# Fitting a helical minibinder to a LysR family regulator

How does a small protein cover an oily, uneven surface while accommodating the charges along its edge? That was the problem posed by this site on a bacterial transcriptional regulator of the LysR family. Its helices presented leucines, alanines, prolines and a phenylalanine, with an arginine and an aspartate among the few charged groups.

The target, possibly one domain of the full protein, had this sequence: MLDMNLLPLFLAVAEEDNFRAAADRLGVTRSAVSQGMRRLEDAFGTTLVTRTTRSVRLTEAGERLREALSQPLSDIATALRSGSG

The starting design was a minibinder of 93 residues: DDEDEVELLIAIAMMEMTVPYAYKAKKYLKKLAAKGGDPKELEKRKKKVNKVAQKHFNKGMKKAKEALKKAGGSEEALEEIEKIAKKFKKLLQ

Predicted structure:
């Protein structure tokens, strides 16, 4: 069962490329971010991020999820502002 | 198989997030109206938000149905899709 509350957490990780920075932005611990990402990946049955020695990177599935979640947000934000002031 | 299930879950996630995005945007427009914003302009923005939200929801629904068909179908996945559809319908009221 997919916990939809974890999707904003994933987006923060994807945008920051860093678990600590995502945790700071969300106002939670780094451990909570790490645990939430694990739960999300378990639900998807695949990894969404990989860690290198210096950074966090999205897997191919992670990139697809990022795009799927970002596109509606971007388009709705644009529509909200389409009145030109 | 496994790739089809991942695609199904991505499509469901897309539909699930479209609903709260649209809801927040319409709630913001309602606040602007209460502060004396131009009703014609705010209604125009509301219509655009609804149109864009419908577009993304339909795209996610199409992708979810395609992935479900390839994966052999799942009662749980179908029930989740129907729940999201009901939420979106309420949003447009």
């Amino acid at each position: 069962m997919l916990d939809m509350n974890l999707l904003p957490l994933f987006l923060a990780v994807a945008e920051e490329d860093n678990f600590r920075a995502a945790a700071d932005r969300l106002g939670v611990t780094r451990s909570a971010v790490s645990q939430g990402m694990r739960r999300l990946e378990d639900a998807f049955g695949t990894t969404l991020v990989t860690r290198t020695t210096r950074s966090v990177r999205l897997t191919e599935a992670g990139e697809r999820l990022r795009e799927a979640l970002s596109q509606p947000l971007s388009d709705i934000a644009t529509a909200l502002r389409s009145g030109s002031g | 198989d496994d790739e089809d299930e991942v695609e199904l879950l991505i499509a469901i996630a897309m539909m699930e997030m479209t609903v709260p995005y649209a809801y927040k945007a319409k709630k913001y427009l309602k606040k602007l109206a209460a502060k004396g914003g131009d009703p014609k302009e705010l209604e125009k923005r509301k219509k655009k938000v609804n149109k864009v939200a419908q577009k993304h929801f339909n795209k996610g629904m199409k992708k979810a149905k395609e992935a479900l068909k390839k994966a052999g179908g799942s009662e749980e996945a179908l029930e989740e899709i129907e729940k999201i559809a009901k939420k979106f319908k309420k949003l447009l009221q």

No experiment stood behind these structures or binding outcomes; all were computed predictions.

At the outset, the binder's first helix ran from target F44 and R64, past L7 and L69, to L80. Its second helix lay along the target between Q71 and G83. Each candidate carried one mutation, made on the running best and compared with it.

## E7D

For E7D, the predicted change in binding was essentially none. Binder E7, in the first helix, had formed a salt bridge with target R64, and the shorter aspartate kept it. Elsewhere, binder M17 reached target P8, while binder Y21 lost its contact with P72 and its hydrogen bond to the L69 backbone. The starting design remained the running best.

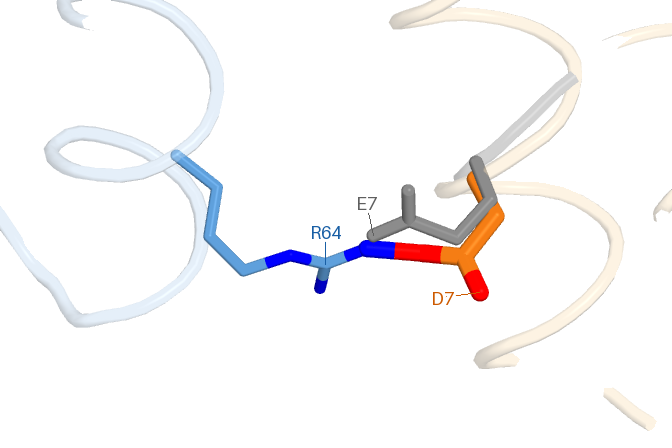
E7D is shown beside target R64, with the old side chain in gray, the new one in orange and the target in blue. Here and below, any dashes link polar atoms that lie close in one sampled model; some don't hold up in repeat predictions, and the text doesn't count them.

## I10H

The model's verdict on I10H was severely impaired binding. Binder I10, in the first helix, had nestled against target F44, R64 and L65. With histidine, the binder could not be placed reliably, so there were no new contacts to interpret. A polar ring was plausibly a poor substitute for branched hydrocarbon in this largely greasy spot. The mutation was dropped.

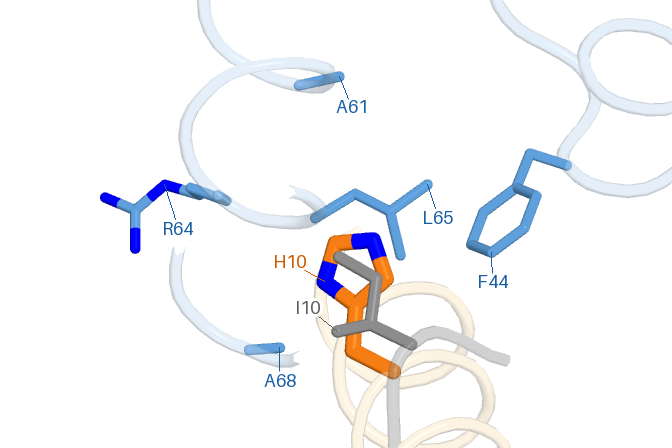
I10H is shown among target F44, A61, R64, L65 and A68.

## P20M

With P20M, predicted binding went up. Binder P20 had made no lasting contact with the target, whereas methionine reached target M4 and P8, and binder M17 also gained contact with P8. The flexible, nonpolar side chain probably helped by covering unused hydrophobic surface. Removing a proline may also have steadied the first helix, although this candidate could not separate the two effects. P20M was carried forward in the new running best.

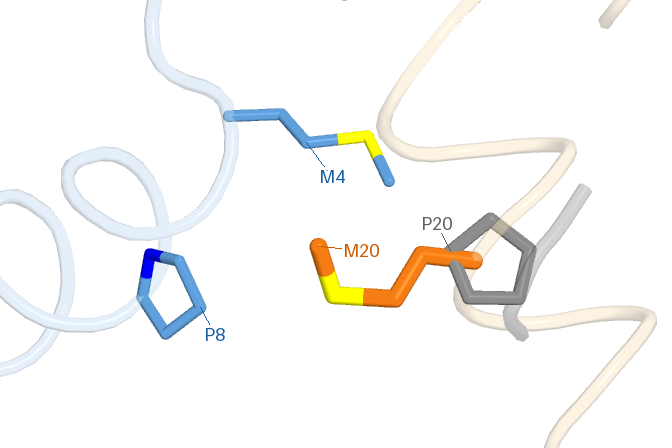
P20M is shown with target M4 and P8.

## L9M

L9M left the binder about as potent as the running best in the prediction. In that design, L9 of the first helix lay against target M1 and F44. Methionine kept F44 and exchanged M1 for A43, while binder M17 slipped off target P8. One nonpolar side chain apparently served as well as the other, and leucine stayed.

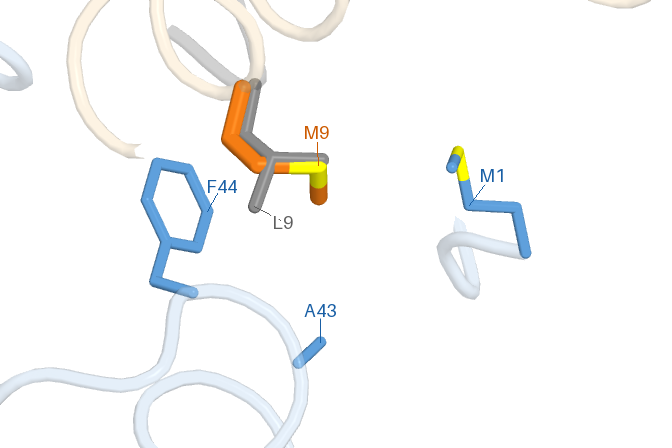
L9M is shown with target M1, A43 and F44.

## I10W

Against this target, I10W was computed to be strongly unfavorable. Tryptophan retained the isoleucine's contacts with target F44, R64 and L65 and added A61. Farther away, binder E41 gained a hydrogen bond to the backbone of target S84, and binder K48 gained one to S82.

Along the first helix, however, binder A13, M14 and M17 lost target L7, A68 and P8, respectively. The bulky ring may have propped that helix away from the surface. Together with histidine, this suggested a place suited to a compact aliphatic side chain, and I10 was retained.

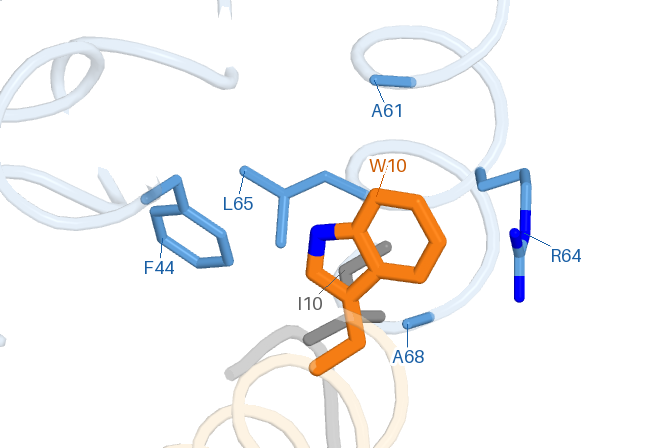
I10W is shown among target F44, A61, R64, L65 and A68.

## E41D

For E41D, predicted binding moved in neither direction. Binder E41, in the second helix, had only grazed S82 and G83 in the target's terminal loop, and aspartate brushed G83 and S84 just as lightly. Binder K44 gained target G83 and binder R45 hydrogen bonded to the L80 backbone, but binder Y21 lost I76 and binder K48 lost S82. The position seemed peripheral, and the running best stood.

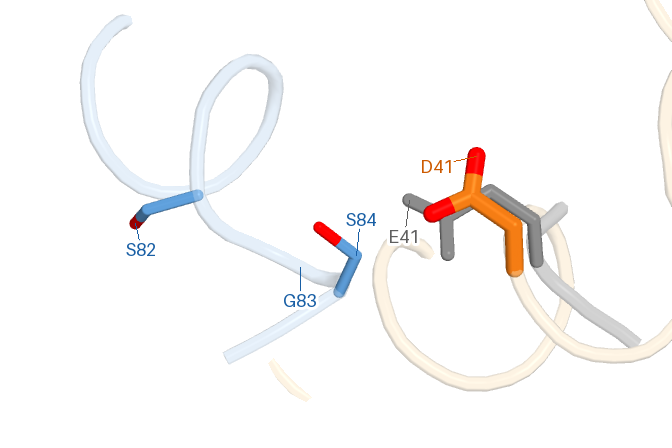
E41D is shown near target S82, G83 and S84.

## L9E

The model returned impaired binding for L9E. Glutamate still met target F44 but lacked the leucine's contact with M1, and binder Y21 lost target P72. Since methionine had been tolerated here, charge was the likely difficulty: a carboxylate beside a phenyl ring can lose some of its surrounding water with little compensation. The candidate was set aside.

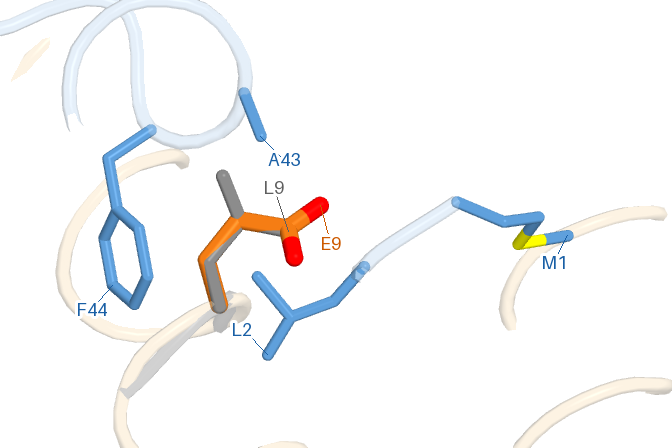
L9E is shown with target M1, L2, A43 and F44.

## E16W

With E16W, predicted binding stayed put. Binder E16, in the first helix, had rested on target M4, and tryptophan touched both M4 and L7. Binder E80 also reached M4, and binder R45 hydrogen bonded to the backbone of target L80, but binder M20 lost its hold on M4. The ring may simply have traded one piece of packing for another. It was not adopted.

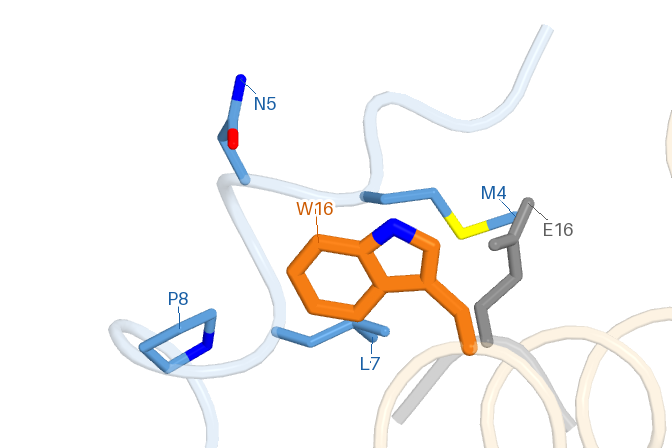
E16W is shown with target M4, N5, L7 and P8.

## E7A

E7A was expected to bind about as well as the running best. Alanine gave up the glutamate's packing and salt bridge with target R64, leaving only a glancing touch, and binder K48 lost target S82. Read alongside E7D, this suggested that the ion pair contributed little, as often happens where water competes for both charges. The running best was unchanged.

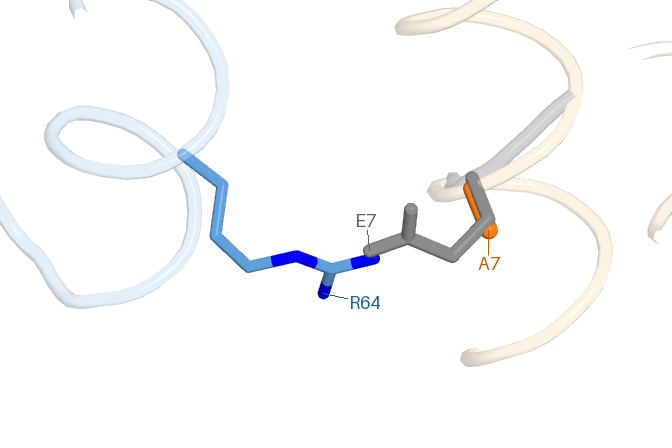
E7A is shown beside target R64.

## M14A

M14A had no appreciable effect on modelled binding. Binder M14, in the first helix, had leaned on target A68, and alanine still did. Binder K48 gained a hydrogen bond to target S82, while binder M17 lost P8 and binder Y21 lost P72 and I76. A methyl group seemed sufficient at this position, but without an advantage it was not carried forward.

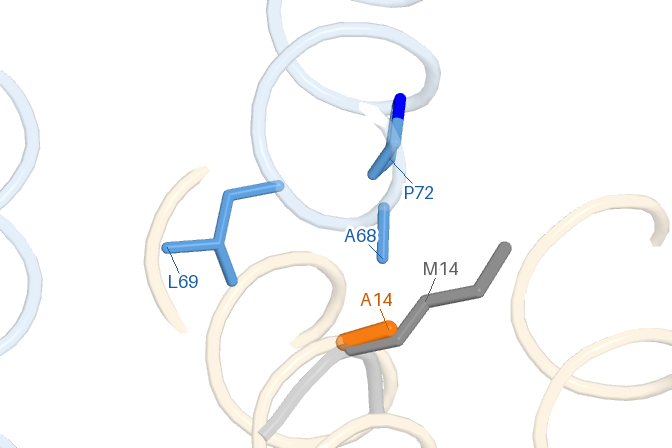
M14A is shown with target A68, L69 and P72.

## Y21G

For Y21G, the direction of predicted binding was upward. Binder Y21, in the first helix, had lain across target P72, L73 and I76. Glycine only skimmed L73 and I76, but binder M17 now reached L73.

Perhaps removing the ring let neighboring residues settle more comfortably against the target. The contacts alone did not fully explain the gain, especially as glycine usually destabilizes a helix. The running best became P20M/Y21G.

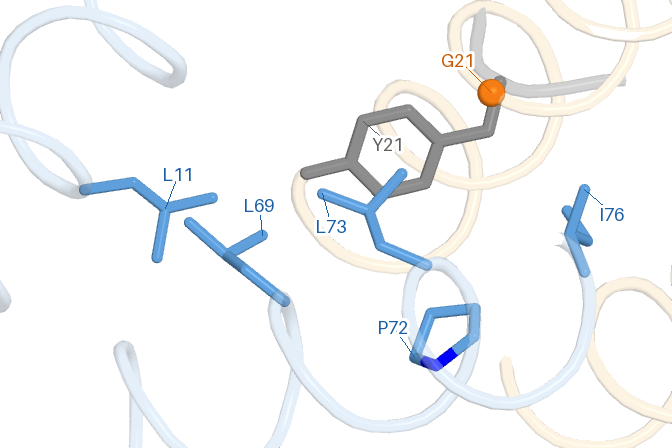
Y21G is shown with target L11, L69, P72, L73 and I76.

## D2K

The model reported unaltered binding for D2K. At the beginning of the binder's first helix, neither aspartate nor lysine engaged the target in any sustained way. The charge reversal was presumably too remote to matter, and D2 stayed.

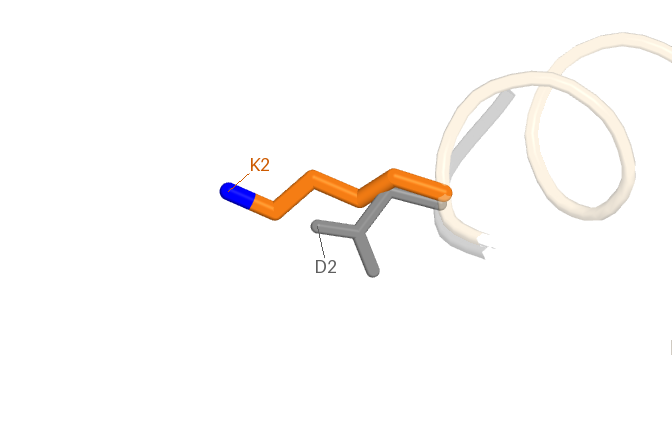
D2K is shown with no target residue near enough to draw.

## L32E

With L32E, computed binding held level. Binder position 32, late in the first helix, had no persistent target partner before or after, although binder L9 picked up target M1. The same substitution had been costly at position 9, so the price of a charge apparently depended on what it faced. The running best kept L32.

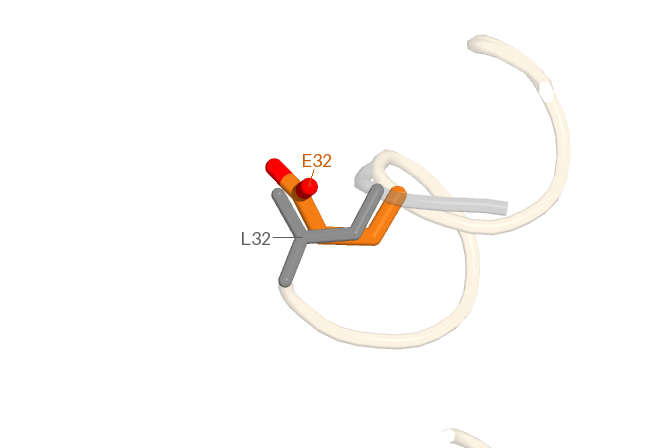
L32E is shown without target residues, none being close enough to include.

## V52T

V52T left the binder, by prediction, about equally potent. Binder V52, in the second helix, had contacted target D75, I76 and A79. Threonine kept D75 and I76 but let go of A79. Its similar branched shape probably preserved enough of the fit despite the hydroxyl group. Valine remained in place.

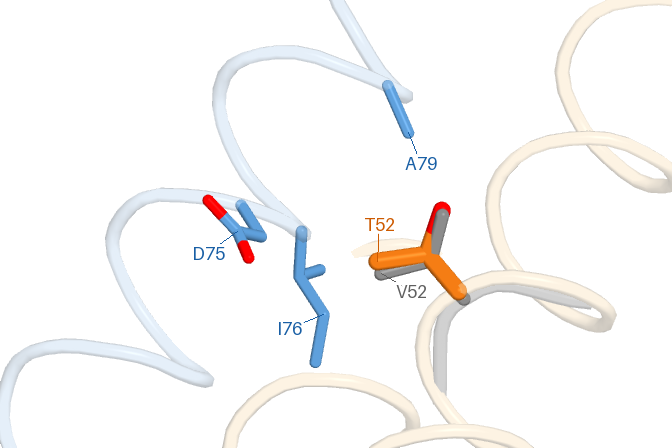
V52T is shown with target D75, I76 and A79.

## A13V

A13V was strongly unfavorable for predicted binding to the target. Binder A13, in the first helix, had sat against target L7. Valine kept L7 and added L65 and L69, and binder V6 gained target T46. Yet binder M17 lost target L7 and P8, and binder M20 also lost P8.

The likely reading was that a branched side chain wedged into a close approach and displaced the methionines farther along the helix. As with I10W, new local contacts came at the expense of neighboring ones. The mutation was rejected.

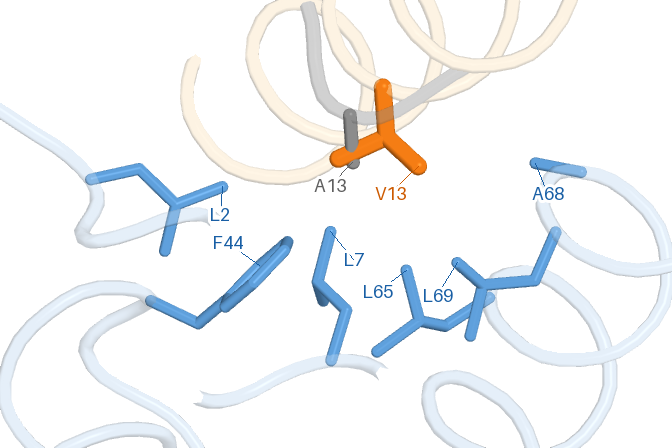
A13V is shown among target L2, L7, F44, L65, A68 and L69.

## K55R

For K55R, there was no clear shift in predicted binding. Binder K55, in the second helix, had lacked a regular partner, while arginine formed a salt bridge with target D75. The cost of ordering and partly dehydrating the side chain may have offset the attraction. The running best did not change.

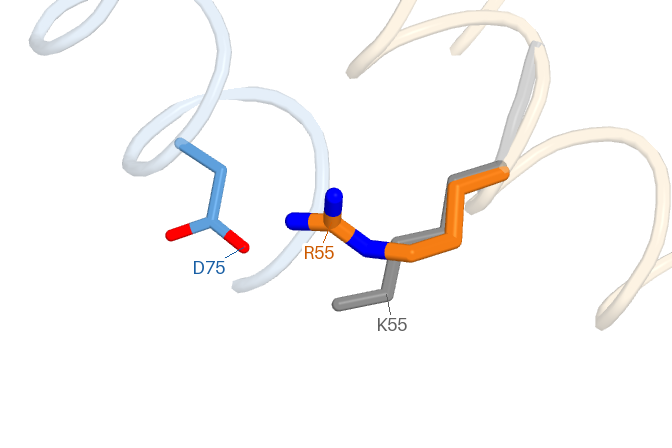
K55R is shown beside target D75.

## K48A

The model's output for K48A was essentially unaltered binding. Binder K48, in the second helix, had lain against target G83 and S84 and hydrogen bonded to their backbone. Alanine lost those bonds but still touched both residues and added A79, while binder K44 reached G83. Hydrogen bonds to a presumably mobile tail seemed dispensable. The mutation was not retained.

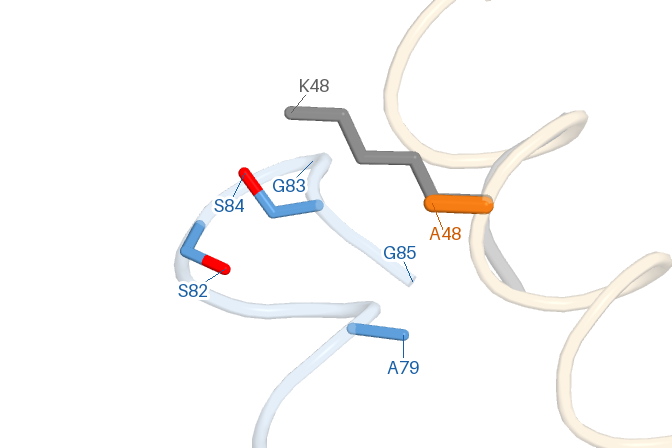
K48A is shown with target A79, S82, G83, S84 and G85.

## P20M/Y21G and what the target favored

The overall best design was P20M/Y21G, predicted to bind far better than the start, with a confidently modelled interface.

Its sequence was: DDEDEVELLIAIAMMEMTVMGAYKAKKYLKKLAAKGGDPKELEKRKKKVNKVAQKHFNKGMKKAKEALKKAGGSEEALEEIEKIAKKFKKLLQ

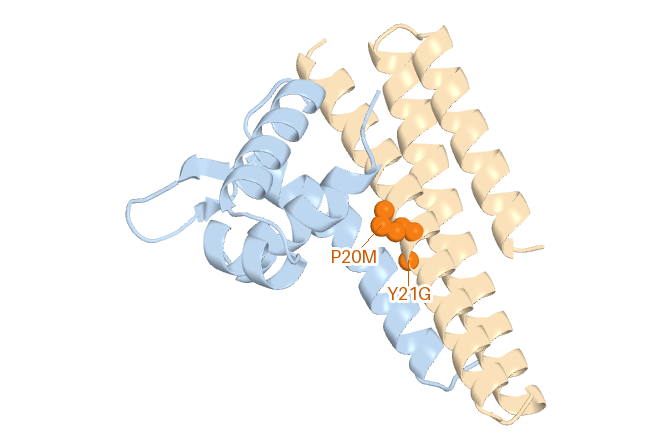
The whole final complex is shown with the target in pale blue, the binder in pale orange and the P20M/Y21G positions as orange spheres.

The predictions favored a closely fitting, nonpolar face on the binder's first helix. That meant a compact aliphatic residue at position 10 against target F44, R64 and L65, a small alanine at 13 against target L7, and leucine or methionine at 9 beside target F44. Methionine was preferred to proline at 20, over target M4 and P8, and glycine to tyrosine at 21, with binder M17 spanning target L7, P8, L69 and L73.

Farther along, binder A25, Y28, L29 and V49 gathered around target L80, and binder H56 hydrogen bonded to target D75, although none of these was varied. Binder position 52 accepted either valine or threonine against target D75 and I76. Salt bridges and hydrogen bonds at the rim, from binder positions 7, 48 and 55, could be lost or gained with little predicted effect.

The predictions argued against a negative charge at binder position 9, a polar or bulky ring at 10, and added branching at 13. They favored side chains that covered the target's hydrophobic surface while leaving their neighbors room to do the same.